# Reading a nanobody interface, change by change

The starting design is a nanobody that sits against a SagB/ThcOx family dehydrogenase from Bacteroidales, touching it with all three CDR loops.

Target sequence: MIKKYRKSLMIMATLFSTLAGNAQPTALPAPEKTGGATIMEALWNRKACREFSDRSLTEQQLSNLLWAATGVNRPDEGKRTNATAVNMQEVSVYAVLPSGVCLYDHATHSLRKVANGDHRQLVAAGQDFVNDAPVSLVIVVDMGKFGDRQEMMRPMGAADAGIVAQNISLFCAATGLATVIRGTMDRKALQKLLGLKEGQEPLLNCPVGYARQH

Starting nanobody: QVQLQESGGGLVQAGGSLRLSCAASGHTLSDNPMGWFRQAPGKEREFVGAIWWNGGITSYADSVKDRFTISRDNAKNTVYLEMNNLKPEDTAVYYCAAAPEDRVSIRSEELVAYWGQGTQVTVSS

In silico complex, binder last:
């Protein structure tokens, strides 16, 4: 390994590669693009869930969920499952797991590690049921992509986050998972944890899991 | 260095069970994805299953799904493979593997940073 990568190691030691701070992407399994309930069944069944079992998602379920939220469904054009204002594509999704936090890279259908450890309490912000979910999806909008029109376009950025959140909600209803769309979270702590730049704002979150059976 | 040491292999009758252990030394691997691969005689090494860093999410090859279970005990720096309802086609050398800590999972050999020495599992009919 070391001999094999001697030149690559020297290149990787450049100051600029360490400034990014991002882990290498790890490919997710290809999303399963068939199955699930019909759209009308999902709409009938969709509801908020605030009680989760301790059952985890599989790797395939997480892959399908992230793709449904904001994945590429038109690869030739790089366009995604969620609409965005003027096709700005300013919305990103972070997965907060008991083990750590990942950024979903829609272009490659992969995950990048952002942090280790259990940070679900930052999403919960005192609402303890969130800590029971095996994953929370944090929806971040990069308002800076609107440039000088950032304040004028802020309502459109919030609407774009809502489109992603509704994709998540309908996917869960169609596939036997449960979720709730929330605005409450520790935004400042999440901005620091996720390394967000000025203008990049966590707007909504969705804890996802299996509904607790009584 | 990081060293991975498998144990628990051996001879077992078809339908039987074995539990493999993989103890890591030289570094704490709780932040590394871990997995198991196997190589049967005359075949290429193949993926068996993986567990994400710090536990939780698992994945399995279709051939072992519902029969094999991967778990980890980060306090002991150890990963386990519990194999149930073993079949003769499960006969192979089983290798523990770890990916670098900047990876999320370990589904292919290209992602492996550290290999164990391997342990033989033989399932007789």
């Amino acid at each position: 390994m070391i001999k094999k990568y001697r030149k690559s190691l020297m290149i990787m030691a450049t100051l600029f590669s360490t400034l990014a701070g991002n882990a290498q992407p790890t490919a997710l399994p290809a999303p399963e693009k068939t199955g699930g309930a019909t759209i009308m069944e999902a709409l009938w069944n969709r509801k908020a869930c605030r009680e989760f079992s301790d059952r985890s998602l599989t790797e395939q379920q997480l892959s399908n969920l992230l793709w449904a939220a904001t994945g590429v469904n038109r690869p030739d054009e790089g366009k995604r499952t969620n609409a965005t204002a003027v096709n700005m594509q300013e919305v990103s999704v972070y997965a907060v797991l008991p083990s750590g936090v990942c950024l979903y890279d829609h272009a490659t259908h992969s995950l990048r590690k952002v942090a280790n450890g259990d940070h679900r309490q930052l999403v919960a912000a005192g609402q303890d049921f969130v800590n029971d979910a095996p994953v929370s999806l944090v929806i971040v909008v990069d308002m800076g992509k609107f440039g000088d029109r950032q304040e004028m376009m802020r309502p459109m950025g919030a609407a774009d986050a809502g489109i992603v959140a509704q994709n998540i909600s309908l996917f869960c209803a169609a596939t036997g998972l449960a979720t709730v769309i929330r605005g409450t979270m520790d935004r400042k702590a999440l901005q620091k944890l996720l390394g967000l730049k000025e203008g990049q704002e966590p707007l909504l979150n969705c804890p996802v899991g299996y509904a607790r059976q009584h | 260095q990081v060293q991975l040491q498998e144990s628990g292999g051996g001879l077992v009758q078809a339908g039987g069970s074995l539990r493999l252990s993989c103890a890591a030394s030289g570094h704490t691997l709780s932040d590394n994805p871990m997995g198991w691969f196997r190589q049967a005689p005359g075949k290429e090494r193949e993926f068996v299953g993986a567990i994400w860093w710090n536990g939780g999410i698992t994945s399995y090859a279709d051939s072992v799904k519902d029969r094999f279970t991967i778990s980890r005990d980060n306090a002991k720096n150890t990963v386990y493979l519990e194999m149930n309802n073993l079949k003769p086609e499960d006969t192979a050398v089983y290798y523990c593997a770890a990916a670098p800590e900047d990876r999320v999972s370990i589904r292919s050999e290209e992602l492996v940073a550290y290999w164990g020495q391997g342990t033989q599992v033989t399932v007789s009919s």

Residues are numbered sequentially along each chain, not by an antibody scheme. Every structure and binding effect here is a computed judgment from a model of the interface, and none is measured.

In CDR2, Trp52 lies against target Leu28, Glu59, Leu62, Leu97 and Leu111, while Trp53 covers target Leu97, Gly100, Cys102 and Lys113. CDR3 follows the target loop from Ala23 to Thr26, and Asp31 of CDR1 hydrogen bonds to target Lys113 and Asn116. The target's helical Glu59 also meets the binder's Ile57, Ser59, Ser105 and Arg107. Each round alters the template, meaning the best nanobody so far.

## Around target Glu59 and the neighbouring strands

Round 1 changes tryptophan 53 to tyrosine, serine 59 to asparagine and arginine 103 to threonine, and is predicted to be severely damaging. The original residues contact the target's strands, Glu59 and Gln24, respectively. The variant has no reliable pose, and the blame cannot be divided.

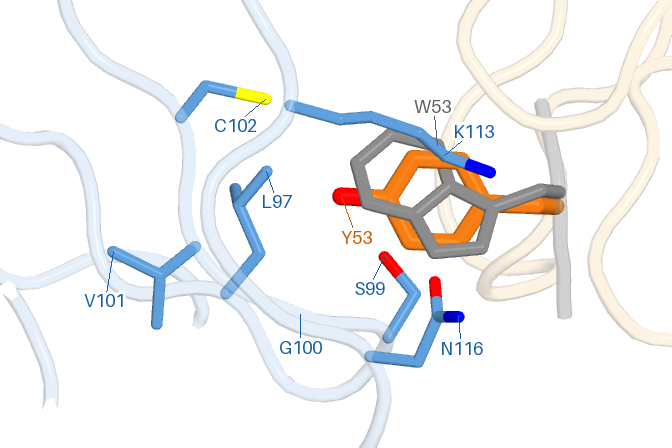
Tryptophan 53 to tyrosine, laid onto the template's pose, with the old side chain gray, the new one orange and target residues including Leu97, Cys102 and Lys113 blue. Dashes in these pictures mark polar contacts in a single prediction; the text counts only contacts that most of the models share.

In round 2, arginine 107 to asparagine is predicted to be tolerated. A salt bridge to target Glu59 gives way to a hydrogen bond with the backbone of target Ala27, and binder Val104 gains contact with target Lys113. The trade appears even, and the template stays.

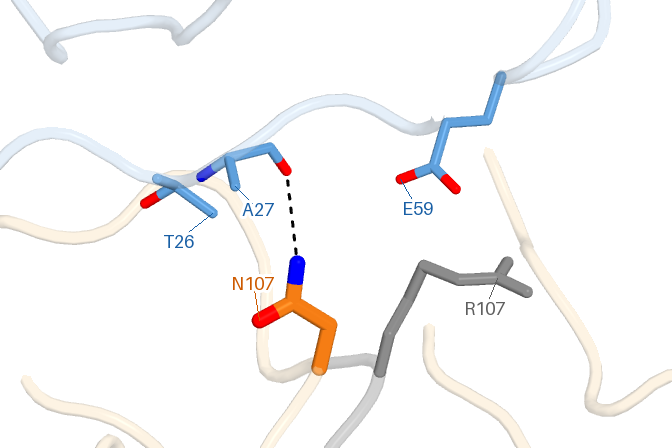
Arginine 107 to asparagine, beside target Thr26, Ala27 and Glu59.

Serine 59 to valine, in round 3, is predicted to be neutral and is not kept. Valine still rests against target Glu59 but cannot hydrogen bond to it, suggesting that serine's bond adds little.

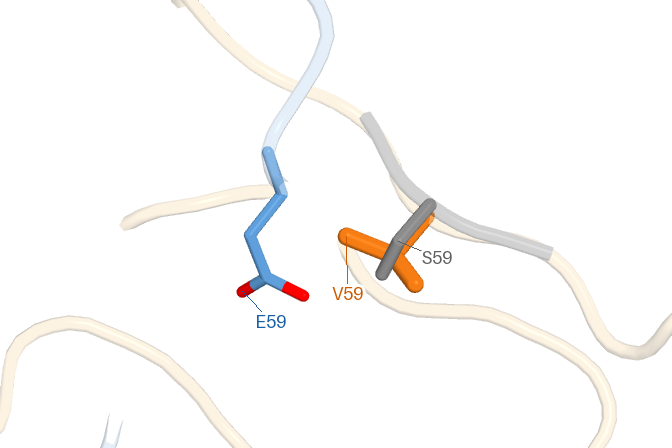
Serine 59 to valine, beside target Glu59.

Round 4 combines tryptophan 52 to valine, isoleucine 57 to lysine and threonine 58 to isoleucine, with heavy damage predicted. All three originals touch target Glu59, Thr58 only faintly. Valine may be too small to cover the target leucines as tryptophan does, but no dependable pose or single change tests this.

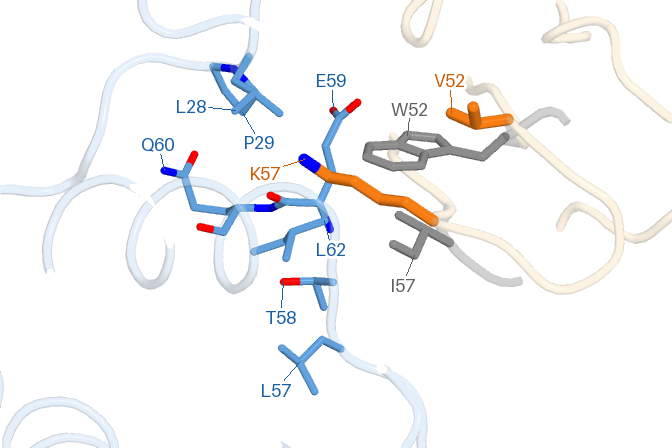
Tryptophan 52 to valine and isoleucine 57 to lysine, on the template's pose near target Leu28, Glu59 and Leu62.

Round 5 changes serine 105 to threonine, which is predicted to be advantageous. Serine's hydrogen bond to target Glu59 disappears, as does that of binder Ser59, and threonine only grazes target Thr26 and Glu59. These contacts do not explain the gain. The variant becomes the template.

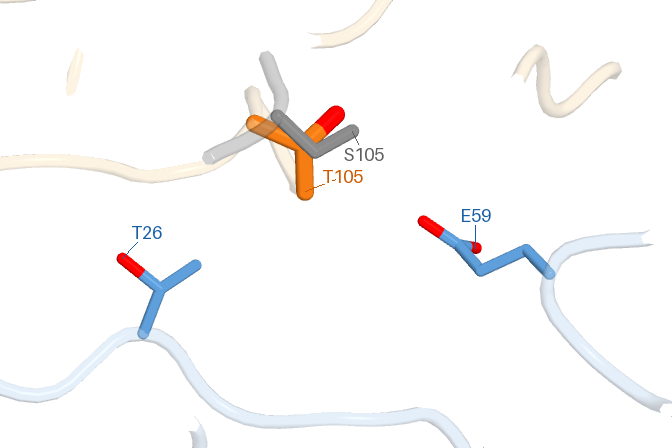
Serine 105 to threonine, with target Thr26 and Glu59.

## CDR2 and the target's Gln24 loop

For round 6, glycine 55 to threonine, isoleucine 57 to alanine and arginine 103 to threonine are together predicted to be very damaging. In the template, Gly55 skims target Ser99, Ile57 leans on target Glu59, and Arg103 meets target Gln24 and Pro25. The variant cannot be placed with confidence, leaving the cause open.

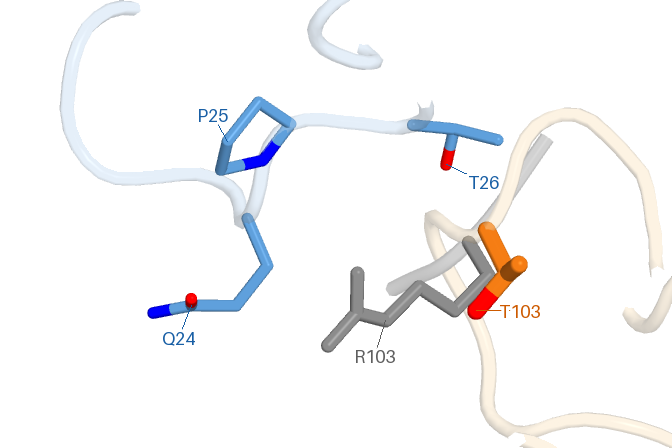
Arginine 103 to threonine, on the template's pose beside target Gln24, Pro25 and Thr26.

Round 7 brings tryptophan 53 to phenylalanine, arginine 103 to lysine and the binder's leucine 111 to aspartate, a set predicted to be advantageous. Phenylalanine keeps the packing against target Ser99, Gly100, Cys102 and Lys113 without tryptophan's hydrogen bond to Asn116, so a smaller flat ring seems sufficient. Lysine loses arginine's bond to the target Pro25 backbone and only brushes that loop. Binder position 111 makes no steady contact either way.

The pose shifts, taking binder Trp52 off target Leu28 and Leu97. The contacts offer no clear reason for the gain, and all three changes enter the template together.

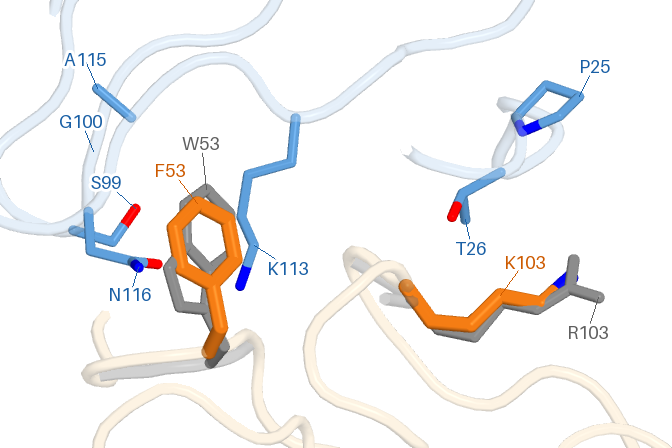
Tryptophan 53 to phenylalanine and arginine 103 to lysine, with target Pro25, Ser99, Gly100 and Lys113.

Round 8 tries tryptophan 52 to tyrosine, isoleucine 57 to arginine and serine 59 to asparagine; the prediction is severe damage. Trp52 had bonded to target Glu59 and covered target Leu62 and Leu111, with the other two also beside Glu59. No trustworthy pose emerges, so another aromatic at 52 is not enough in this combination.

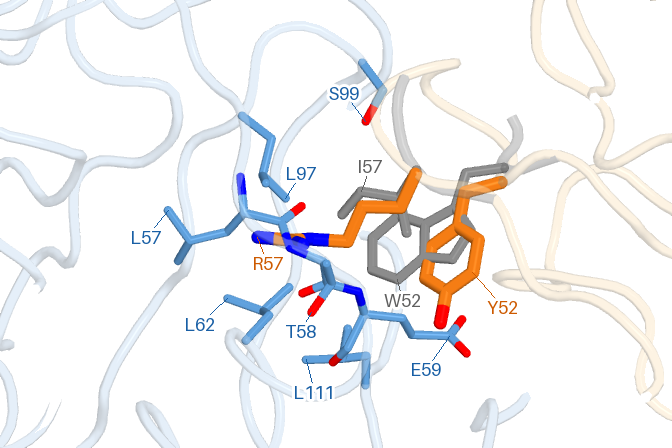
Tryptophan 52 to tyrosine and isoleucine 57 to arginine, on the template's pose near target Glu59, Leu62 and Leu111.

Aspartate 102 to serine is predicted to be tolerated in round 9. Packing against target Ala23 and Gln24 dwindles to light contact with Gln24 and Lys113, which suggests it is dispensable. The template keeps aspartate.

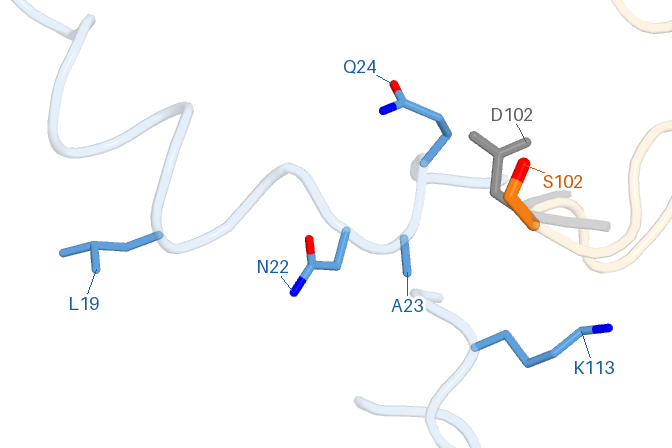
Aspartate 102 to serine, near target Ala23, Gln24 and Lys113.

## The target's Ser99 turn and the CDR3 backbone

Round 10 changes serine 30 to lysine, asparagine 54 to alanine and proline 100 to aspartate, and is predicted to be damaging. Like asparagine, Ala54 bonds to target Ser99, now through its own backbone, and it adds packing against target Leu97 and Gly100. Lys30 newly grazes target Ser99, while binder position 100 still lacks a steady partner.

In the shifted pose, binder Trp52 regains target Leu28 and Leu97, and binder Gly56 bonds to target Leu57. However, binder Asp31 loses its bonds to target Lys113 and Asn116, and Phe53 leaves target Ser99. These losses may outweigh the gains, and the template stands.

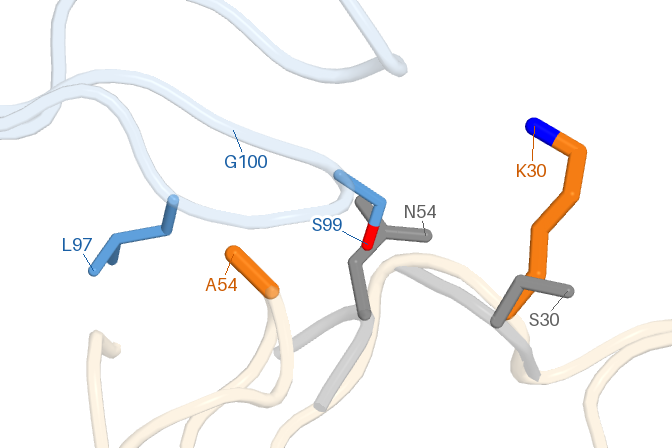
Asparagine 54 to alanine and serine 30 to lysine near target Leu97, Ser99 and Gly100, with the template laid onto the new pose.

In round 11, isoleucine 57 to threonine, valine 104 to proline and threonine 105 to serine are predicted to be strongly damaging. Val104 had rested on target Thr26 and Leu111 and bonded to Thr26 through its backbone. Proline constrains the backbone and lacks an amide hydrogen, so it could disrupt that arrangement, though the pose is uncertain and the other changes may contribute.

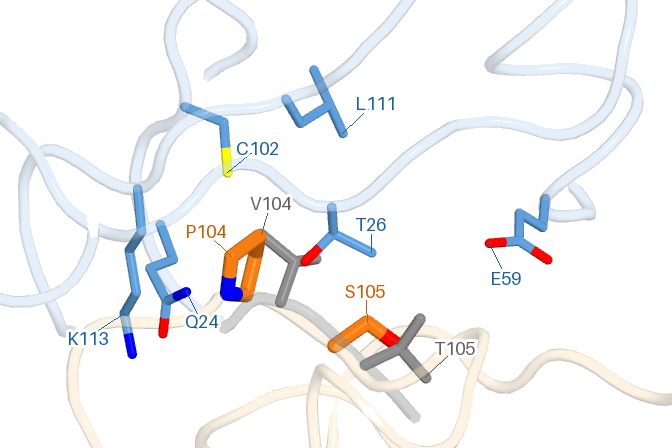
Valine 104 to proline and threonine 105 to serine, with target Thr26, Glu59 and Leu111.

Serine 59 to alanine, glutamate 101 to tyrosine and arginine 107 to glycine make round 12, predicted to be highly damaging. The template's Glu101 backbone bonds to target Lys113, and its Arg107 links target Ala27 and Glu59. Positions 59 and 107 accepted other residues earlier, but without a credible pose, tyrosine cannot be singled out.

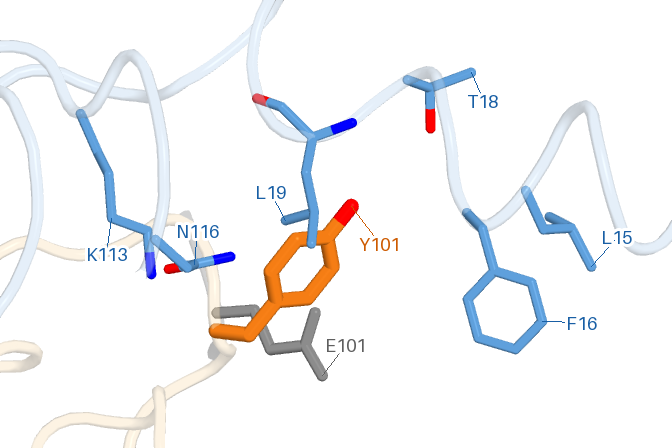
Glutamate 101 to tyrosine, on the template's pose near target Leu19, Lys113 and Asn116.

Round 13 changes only phenylalanine 53 to leucine, and the predicted damage is large. Leucine retains target Ser99 but loses Gly100, Cys102 and Lys113. As the nanobody shifts, its Asn54 and Gly56 gain bonds to target Pro98 and Leu57, while its Asp31 loses hold of target Lys113 and Asn116. Since tryptophan and phenylalanine both serve here, a flat ring probably fits these strands better than a branched chain.

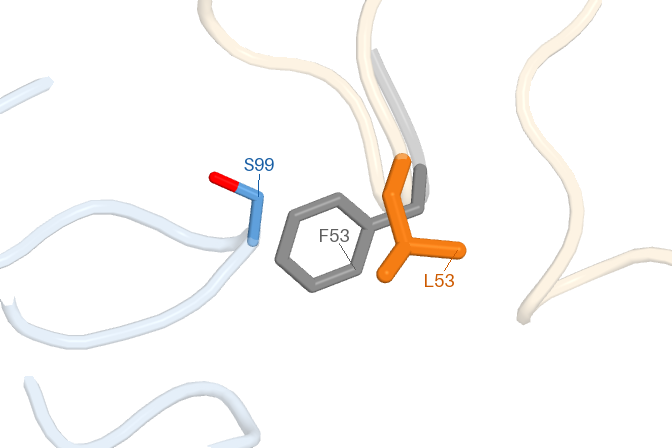
Phenylalanine 53 to leucine beside target Ser99, with the template laid onto the new pose.

Round 14, with glycine 55 to leucine, glutamate 101 to serine and aspartate 102 to glycine, is predicted to be severely damaging. The originals lie by target Ser99, Lys113 and Gln24, respectively, and their replacements cannot be placed reliably. Crowding in CDR2 or a floppier CDR3 could be responsible.

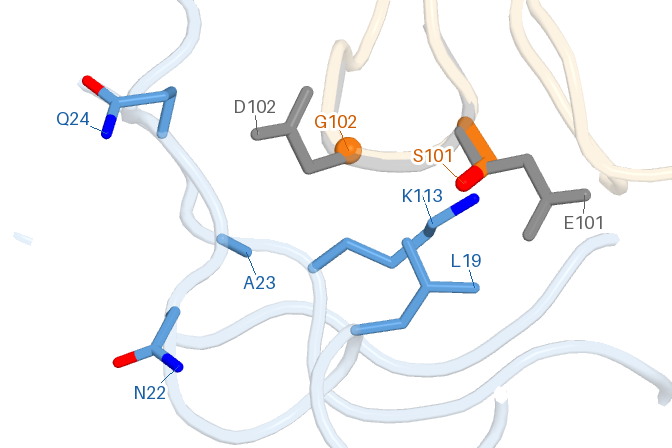
Aspartate 102 to glycine and glutamate 101 to serine, on the template's pose near target Ala23, Gln24 and Lys113.

In round 15, asparagine 54 to glycine, lysine 103 to arginine and arginine 107 to asparagine are predicted to be advantageous. Glycine gives up asparagine's bond to target Ser99, but the binder's Phe53 backbone forms one, and its Trp52 recovers target Leu28 and Leu97. Arg103 settles against target Gln24, while Asn107 keeps the bond to target Ala27 without the Glu59 salt bridge. Glycine may let CDR2 seat better, though no change is isolated. All three join the template.

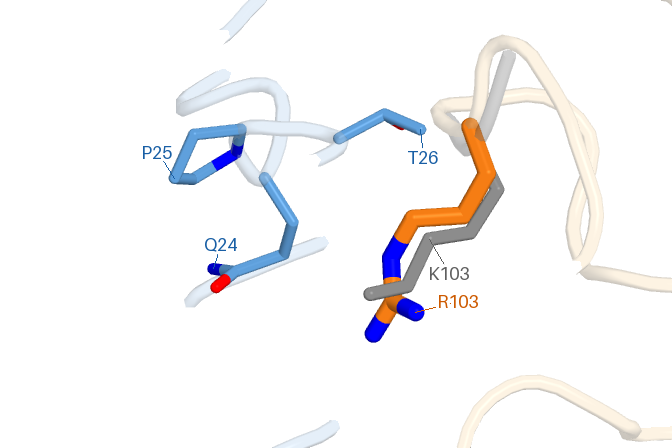
Lysine 103 to arginine, beside target Gln24, Pro25 and Thr26.

Round 16 changes phenylalanine 53 to leucine, glycine 54 to leucine and arginine 103 to asparagine, and is predicted to be very damaging. The originals meet the target's strands, Ser99 and Gln24, and the variant finds no convincing pose. Leucine 53, costly alone in round 13, is a likely contributor.

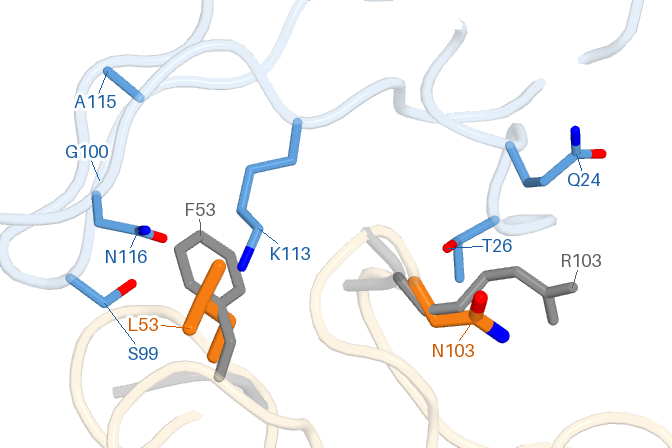
Phenylalanine 53 to leucine and arginine 103 to asparagine, on the template's pose near target Gln24, Ser99 and Lys113.

## The whole interface

The best design is the round 15 template, predicted to bind far better than the start. It carries Phe53, Gly54, Thr105, Asn107 and Asp111 as its new residues.

Final nanobody: QVQLQESGGGLVQAGGSLRLSCAASGHTLSDNPMGWFRQAPGKEREFVGAIWFGGGITSYADSVKDRFTISRDNAKNTVYLEMNNLKPEDTAVYYCAAAPEDRVTINSEEDVAYWGQGTQVTVSS

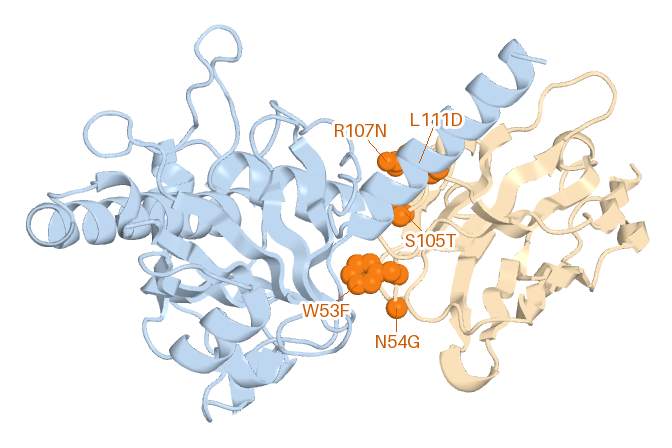
The final complex, with the target pale blue, the nanobody pale orange and side chains that differ from the start as orange spheres.

The predictions favor an aromatic pair in CDR2: tryptophan at 52, covering the target's leucines and bonding to its Glu59, and a flat ring such as phenylalanine at 53, over target Gly100, Cys102 and Lys113. They also favor keeping the hydrogen bonds from binder Asp31 and Glu101 to target Lys113 and Asn116. Along the target loop, the preferred binder has Arg103, Val104 with its backbone bond, and Thr105. Glycines at binder 54 and 55 and isoleucine at 57 look suitable, although that evidence comes from combined changes.

Binder positions 59, 102 and 107 allow some latitude, and a salt bridge to target Glu59 appears optional. The clearest thing to avoid is leucine at 53. Combinations that replace Trp52, enlarge Gly55, put proline at 104 or pull Asp31 from its partners are also predicted to weaken binding.